# Nanobody variants against a Parcubacteria nucleotidyltransferase domain protein

The target is a polymerase beta nucleotidyltransferase domain-containing protein from an unclassified member of the Parcubacteria group. The site combines its N-terminal loop and helix with strands and helices mostly from later in the chain.

Target sequence, possibly a single domain: MNLTKKQLKELEKCFKKEPLVKLAYLFGSQATGDTGPLSDYDFAVYADTNDKKESFYLKCRLNGCITGILHTDKVDVVMLDHSDSPVLKYNAIVDGILLYEQEPYKVQVEPRVMNEYFDYTQNMIRHQLTNLTI

Starting binder, a 122-residue nanobody (VHH): EVQLVESGGGVVQPGRSLRLSCAASGFTFSYYDMHWVRQAPGKGLEWIGNINVLDTALYNPSLKSLVTISRDDSTNTLYLQMNSLRAEDTAIYYCARKRGALGDGLEGLDSWGKGTLVTVSS

Co-folded model of the target and the binder:
Amino acid sequence: MNLTKKQLKELEKCFKKEPLVKLAYLFGSQATGDTGPLSDYDFAVYADTNDKKESFYLKCRLNGCITGILHTDKVDVVMLDHSDSPVLKYNAIVDGILLYEQEPYKVQVEPRVMNEYFDYTQNMIRHQLTNLTI
Amino acid sequence: EVQLVESGGGVVQPGRSLRLSCAASGFTFSYYDMHWVRQAPGKGLEWIGNINVLDTALYNPSLKSLVTISRDDSTNTLYLQMNSLRAEDTAIYYCARKRGALGDGLEGLDSWGKGTLVTVSS
Repeated sequence: MNLTKKQLKELEKCFKKEPLVKLAYLFGSQATGDTGPLSDYDFAVYADTNDKKESFYLKCRLNGCITGILHTDKVDVVMLDHSDSPVLKYNAIVDGILLYEQEPYKVQVEPRVMNEYFDYTQNMIRHQLTNLTI
Repeated sequence: EVQLVESGGGVVQPGRSLRLSCAASGFTFSYYDMHWVRQAPGKGLEWIGNINVLDTALYNPSLKSLVTISRDDSTNTLYLQMNSLRAEDTAIYYCARKRGALGDGLEGLDSWGKGTLVTVSS
């Protein structure tokens, strides 16, 4: 992670000024230290909304704020409330750095992400076993 | 080769204060949430608290008024300040590094120091 403490505090303000944002994580290569010259800054955000349009516009606003702080377009924001990727969400919380939270969302959301991930992996194991029974 | 080395333990009188230090090496200290954990003789591990990368500390509610956690990223050092020490605070004190954000308390602590003994005795 090549972020300064000042940048981390500025990023926290990006999340805090959005009432819908309840959790934010930095994950991927910047969180694990496996950075290269083409590394992206990956953020995972939980927003307390069921509205896909609202979540999309929030993602755009967050991307703009984060890009302004980091001075790079190599920023990706994943919305945990609407992502179809159980593996991506799992990796964000298992290997990520928590940058912002409101209680009680961490204790509510993390178990749901874990349950979704375990359900996904069990289904993949079953499909692989079915495909191997020739 | 993550290394965490606690220091500052010893024998202290009840009612006194003590500051423990944890020297970190082998990783980028400023990127990790750091934790303090203790183990009293014959008992299980008790989570004391943590401090995140933004210098925000969280504490075990039963210890919150007695302890303060701080960090100095320029020297790669974690601190535990303990006040008004009691006999029940006698324990081995460990620092630990948290991998990832998942879980609370003792969950996800992937690297531990060997501990420093604090004995509170008259």

Numbering is sequential along each chain and follows no antibody scheme. All structures and binding outcomes here are computed predictions, and none comes from an assay. Each step makes one mutation in the best design so far and is compared with that design.

## Step 1: Arg99 to Tyr

Arg99, in the binder's CDR3 loop, forms a salt bridge with target Asp95. With Tyr in its place, the predicted binding verdict is steady. Tyrosine lies against Asp95 and hydrogen-bonds to it, which may make up for the lost charge pair. Arg99 stays.

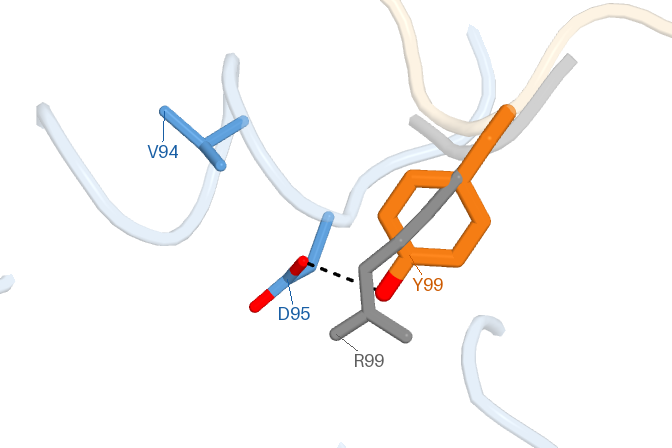
Arg99 to Tyr beside target Val94 and Asp95, with the old side chain gray, the new one orange and target residues blue. In every panel, a dashed line is a polar contact in that particular model; the text goes by what most predictions agree on, which may be fewer bonds.

## Step 2: Leu54 to Val

Leu54, in CDR2, rests on Leu8, Lys9 and Glu12 of the target's N-terminal helix. Modelled engagement of the target by the Val variant wanes. No reliable bound structure emerges, so it is only an inference that the shorter valine cannot reach across this surface. Leu54 stays.

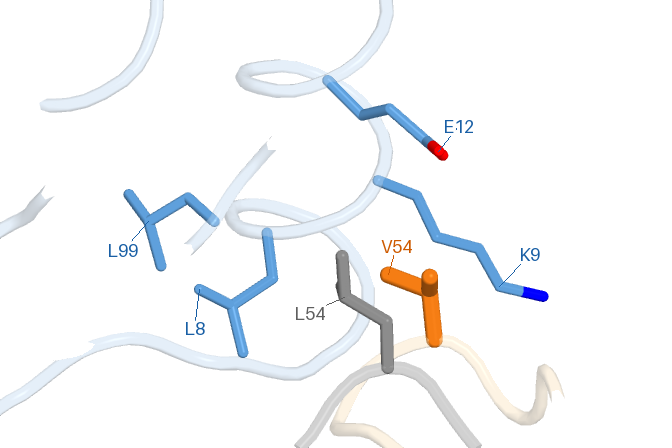
Leu54 to Val, with target Leu8, Lys9, Glu12 and Leu99.

## Step 3: Gly100 to Ile

Gly100, in CDR3, grazes the target from Ile93 to Gly96. Mutation to Ile is predicted to make the binder less potent at binding. The variant's placement is uncertain, but a branched side chain may crowd this close approach or restrict the loop's backbone. Gly100 is retained.

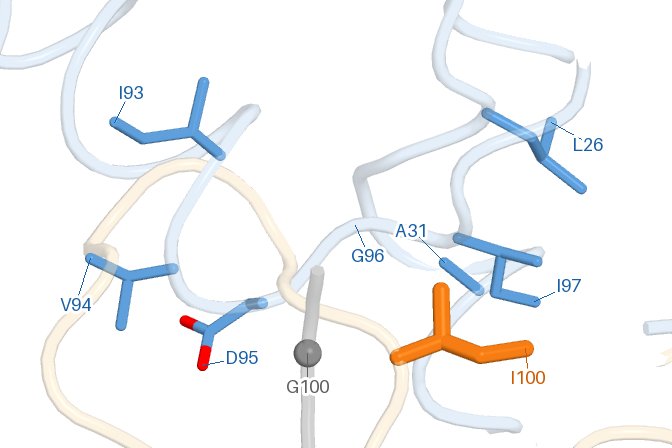
Gly100 to Ile, overlaid on the earlier design's pose, near target Leu26, Ala31 and Ile93 through Ile97.

## Step 4: Asp55 to Lys

Asp55, in CDR2, forms a salt bridge with target Lys5. With Lys here, the computed verdict is worse binding. The complex cannot be modelled with confidence, though reversing the charge plausibly turns attraction into repulsion. Asp55 remains.

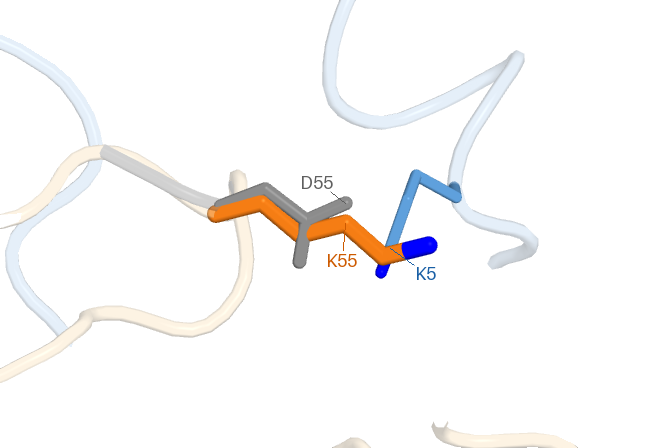
Asp55 to Lys, overlaid on the earlier design's pose, beside target Lys5.

## Step 5: Leu102 to Tyr

Leu102, in CDR3, sits against target Ile93, Val94, Glu110 and Met114, and shares a backbone hydrogen bond with Ile93. Predicted engagement by the Tyr variant intensifies greatly, making it the best design so far.

Tyrosine keeps the same partners, so the contacts alone do not explain the gain. Its broad ring may cover this largely nonpolar patch more fully. Elsewhere, binder Tyr31 shifts from target Met1 to Asn2, Leu3 and Ile97.

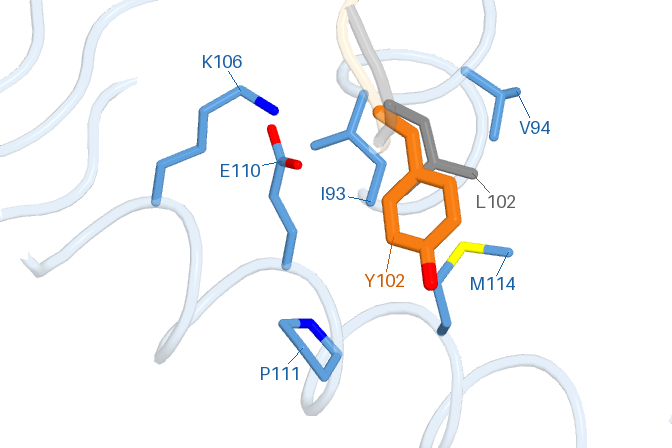
Leu102 to Tyr, among target Ile93, Val94, Glu110 and Met114.

## Step 6: Arg99 to His

In the design carrying Tyr102, binder Arg99 still pairs with target Asp95. Mutation to His is expected to make binding less potent. A hydrogen bond to Asp95 replaces the salt bridge, and binder Tyr31 returns to target Met1, giving up its newer contacts. Tyrosine at position 99 loses the salt bridge without penalty, so the cause is unclear. Arg99 stays.

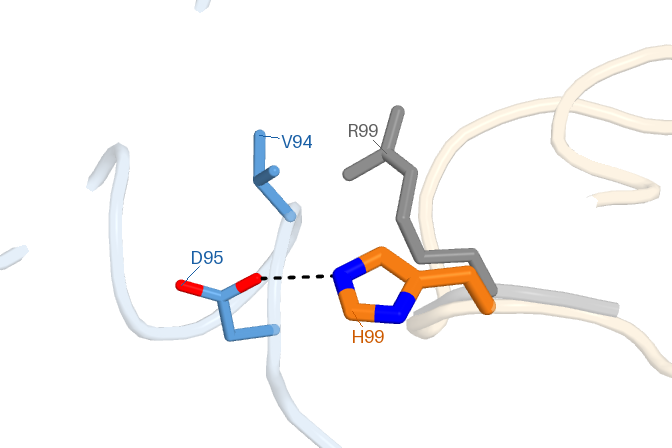
Arg99 to His, with target Val94 and Asp95.

## Step 7: Ser30 to Ile

Ser30, in CDR1, has no consistent contact with the target. With Ile here, the predicted verdict is improved binding, and the mutation is carried forward. Isoleucine leans on target Thr4, while binder Asp55 gains a salt bridge to target Lys9 and binder Val53 leaves target Leu8. The larger nonpolar side chain probably extends the interface at its edge.

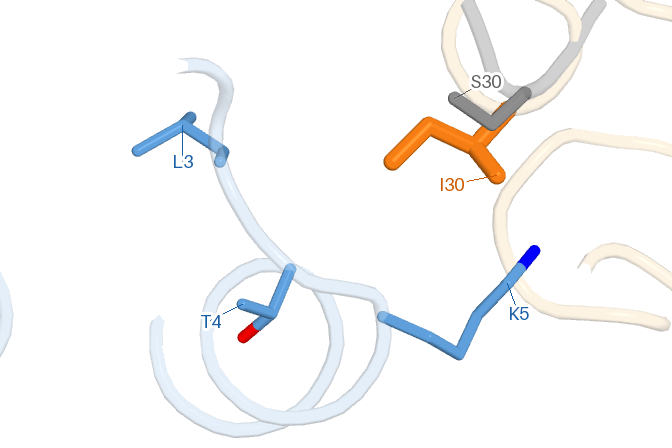
Ser30 to Ile, beside target Leu3, Thr4 and Lys5.

## Step 8: Tyr31 to His

Tyr31, in CDR1, touches target Asn2, Leu3 and Ile97 and hydrogen-bonds to the Leu3 backbone. Computed engagement by the His variant wanes. Histidine preserves the hydrogen bond but loses the packing against Leu3, suggesting that the smaller, more polar ring fills this space less well. Tyr31 is retained.

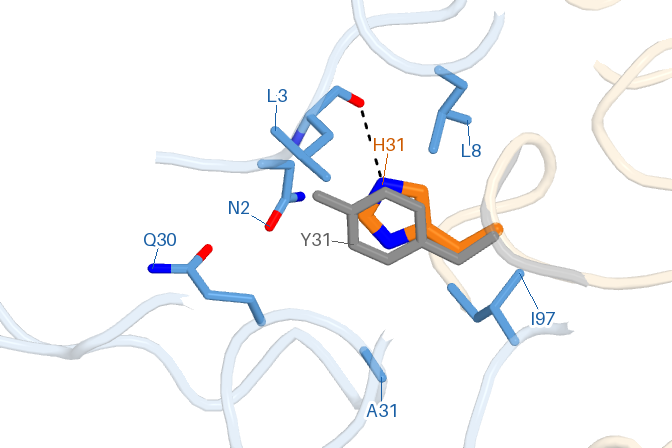
Tyr31 to His, near target Asn2, Leu3, Leu8 and Ile97.

## Step 9: Leu58 to Lys

Leu58, in CDR2, makes no lasting contact with the target. Mutation to Lys is predicted to make binding more potent. The long, positive side chain reaches target Glu101 and forms a salt bridge, the likely source of the gain. The best design so far now carries Ile30, Lys58 and Tyr102.

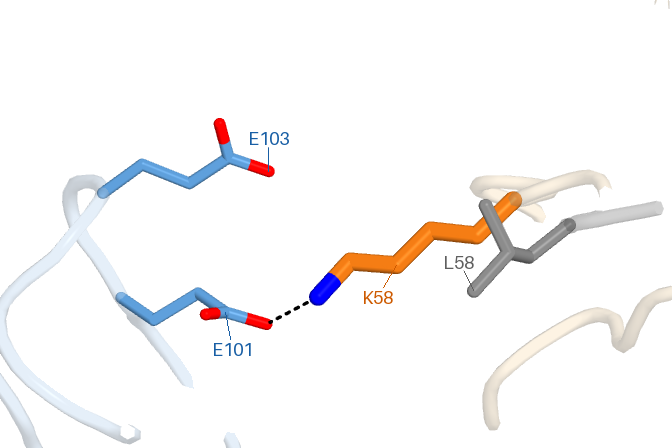
Leu58 to Lys, with target Glu101 and Glu103.

## Step 10: Tyr31 to Val

Binder Tyr31 now lies against target Met1, Leu3 and Leu8, hydrogen-bonding to the backbones of Met1 and Leu3. With Val in its place, the modelled verdict is far worse binding. Valine touches only target Ile97. Its side chain cannot form hydrogen bonds and is probably too short to reach the N-terminal loop. Tyr31 stays.

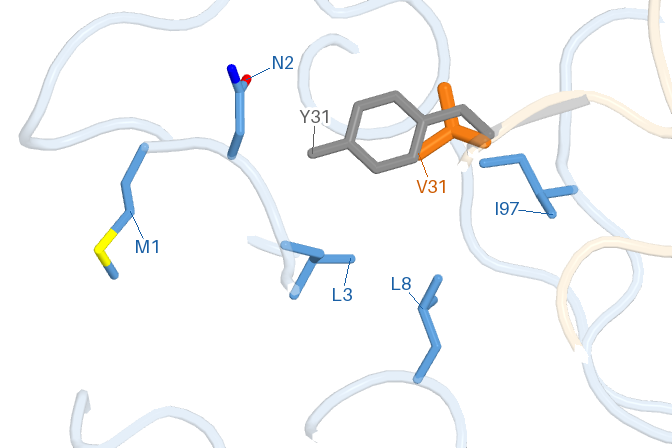
Tyr31 to Val, near target Met1, Leu3, Leu8 and Ile97.

## Step 11: Tyr102 to Gly

Binder Tyr102 covers target Ile93, Val94, Glu110 and Met114. Predicted engagement by the Gly variant wanes sharply. That packing disappears along with the backbone hydrogen bond to Ile93, and the glycine backbone bonds to target Lys106 instead. Binder Lys58 gains a salt bridge to target Glu103, apparently too little to offset the uncovered patch. Tyr102 remains.

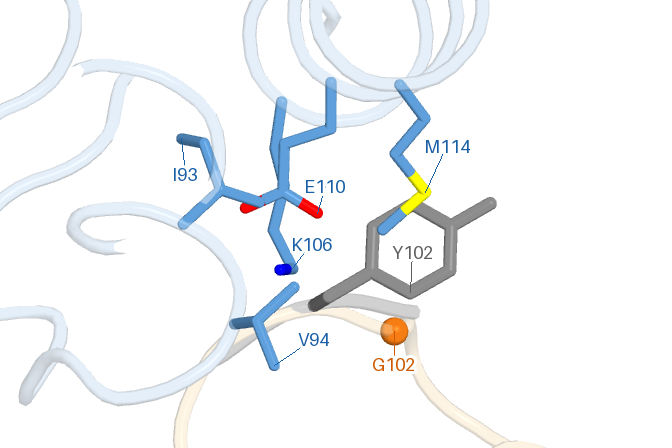
Tyr102 to Gly, among target Ile93, Val94, Lys106, Glu110 and Met114.

## Step 12: Asp104 to Asn

Asp104, in CDR3, forms a salt bridge with target Lys106. Mutation to Asn is expected to leave binding about equally potent. The neutral amide only brushes target Lys106 and Val107, so the salt bridge seems to add little, as is common where water competes for the charges. Asp104 stays.

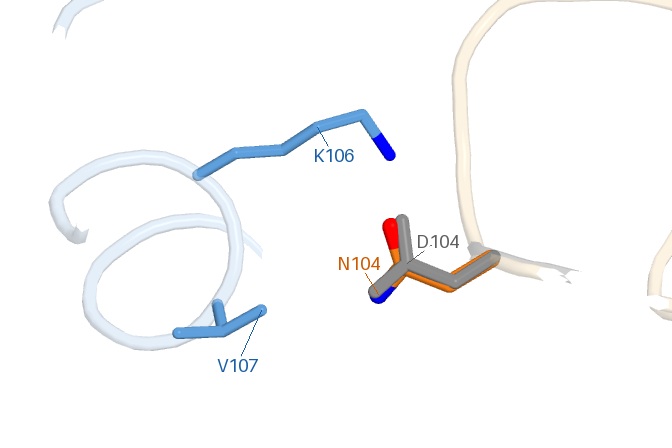
Asp104 to Asn, beside target Lys106 and Val107.

## Step 13: Arg99 to Ser

Binder Arg99 reaches target Asp95 through its long, charged side chain. With Ser here, the computed binding verdict is steady. Serine loses the salt bridge and makes only slight contact with target Val94, which suggests that the interface does not depend on this charge pair. Arg99 is retained.

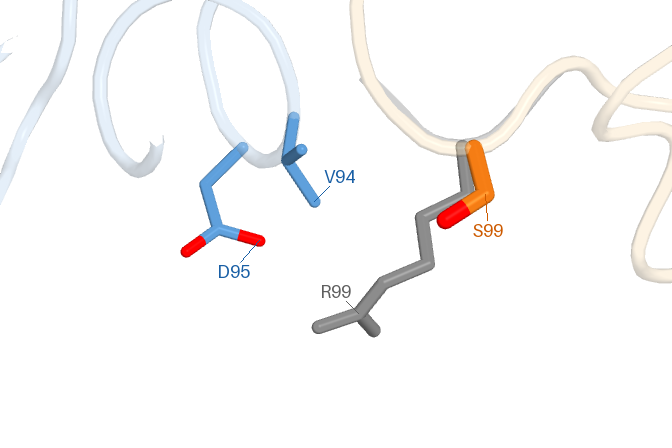
Arg99 to Ser, with target Val94 and Asp95.

## Step 14: Ala101 to Arg

Ala101, in CDR3, nestles against target Tyr25 and Leu98. Its backbone hydrogen-bonds to target Lys106 and to the backbones of Ile93 and Gly96. Modelled engagement by the Arg variant falls steeply.

Arginine lies against target Val94 and Glu110 instead, forming a salt bridge with the latter. The Tyr25, Leu98 and Gly96 contacts vanish, as does the bridge from binder Lys58 to target Glu101. Arginine is probably too large for the space the methyl group occupies and disturbs the backbone pairing. Ala101 stays.

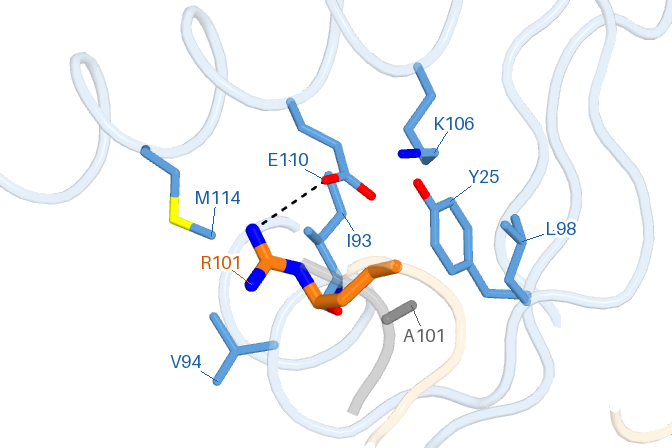
Ala101 to Arg, among target Tyr25, Ile93, Val94, Leu98, Lys106 and Glu110.

## Step 15: Arg99 to Asn

Binder Arg99, the salt-bridge partner of target Asp95, becomes Asn. The variant is predicted to bind with about the same potency. Like serine, asparagine merely skims target Val94, again implying that the bridge is dispensable. Arg99 remains.

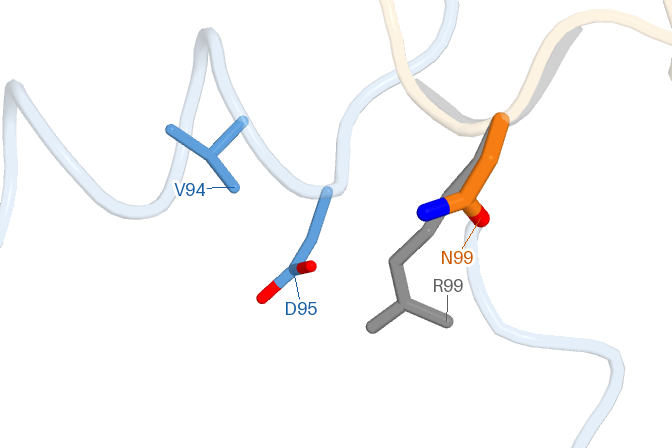
Arg99 to Asn, with target Val94 and Asp95.

## Step 16: Leu54 to His

Binder Leu54 now contacts target Leu99 as well as Leu8, Lys9 and Glu12. With His in its place, the predicted verdict is far worse binding.

Histidine keeps Leu8 and Glu12, loses Lys9, and trades packing on Leu99 for a hydrogen bond to its backbone. Among other shifts, binder Asp55 loses its bridge to target Lys9, and binder Val53 leaves target Ile97. Together with the valine result, this suggests that both leucine's reach and its nonpolar character matter. Leu54 stays.

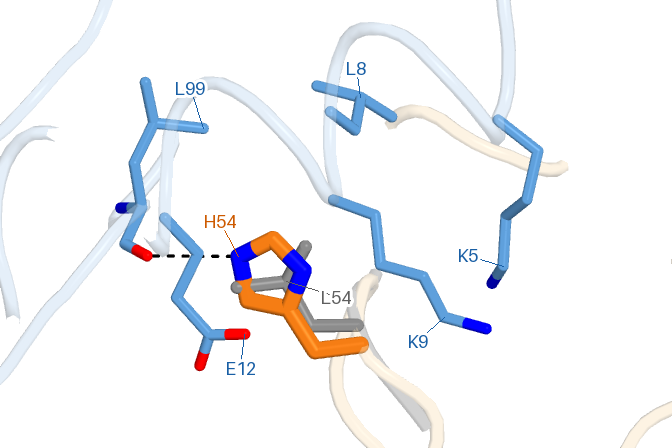
Leu54 to His, near target Lys5, Leu8, Lys9, Glu12 and Leu99.

## Step 17: Tyr31 to Ile

Binder Tyr31 holds target Met1 and Leu3 through packing and hydrogen bonds, and also touches Leu8. Computed engagement by the Ile variant wanes sharply. Isoleucine contacts target Met1, Ala31 and Ile97 but makes no hydrogen bonds, so nonpolar bulk alone seems a poor substitute for a ring bearing a hydroxyl. Tyr31 is retained.

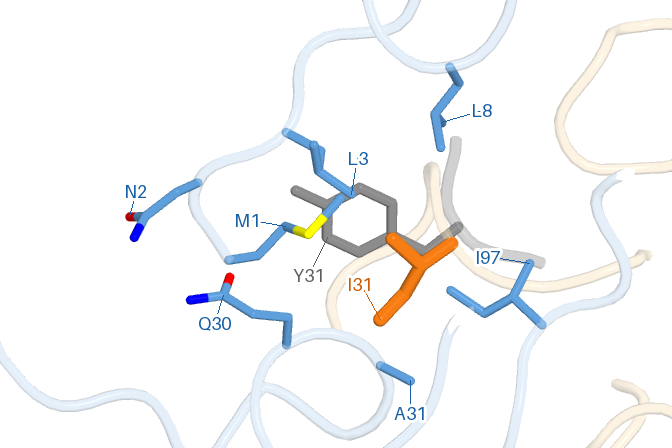
Tyr31 to Ile, near target Met1, Leu3, Leu8, Ala31 and Ile97.

## The design with Ser30 to Ile, Leu58 to Lys and Leu102 to Tyr

The best design overall is the one from step 9. It ranks far above the starting design in predicted binding, and its interface is modelled with confidence.

Final sequence: EVQLVESGGGVVQPGRSLRLSCAASGFTFIYYDMHWVRQAPGKGLEWIGNINVLDTAKYNPSLKSLVTISRDDSTNTLYLQMNSLRAEDTAIYYCARKRGAYGDGLEGLDSWGKGTLVTVSS

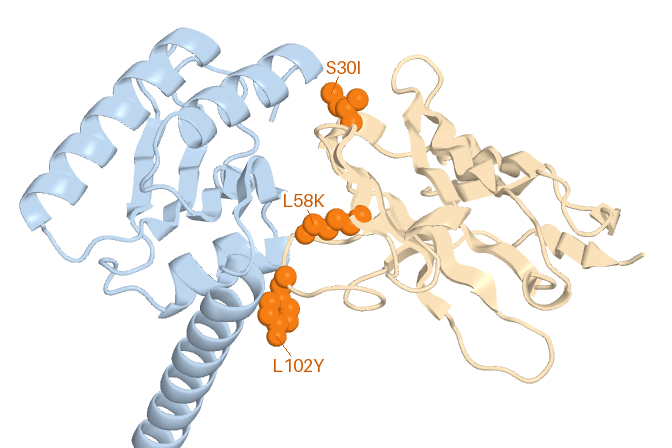
The whole final complex, with the target pale blue, the binder pale orange and the side chains of Ile30, Lys58 and Tyr102 as orange spheres.

## What this target wants from a binder

The predictions favor an interface carried by binder positions 31, 54, 101 and 102. In CDR3, they favor small residues, Gly100 and Ala101, which likely let the loop pair with the target backbone at Ile93 and Gly96. Next to them, position 102 does best with a large aromatic side chain over target Ile93, Val94, Glu110 and Met114, where tyrosine far outranks leucine and glycine.

At the target's N-terminal end, the predictions favor binder Tyr31, which combines ring packing with hydrogen bonds to the target backbone, and the nonpolar Leu54 against the helix. Binder Ile30 adds packing on target Thr4. Complementary charges are favored at binder Asp55, facing target Lys5 and Lys9, and at binder Lys58, facing target Glu101. The salt bridges made by binder Arg99 and Asp104 appear optional, although histidine at 99 is disfavored.

The other changes to avoid, by these predictions, are bulk at 100 or 101, removal of the side chain at 102, a positive charge at 55, a shorter or polar side chain at 54, and histidine or especially an aliphatic residue at 31.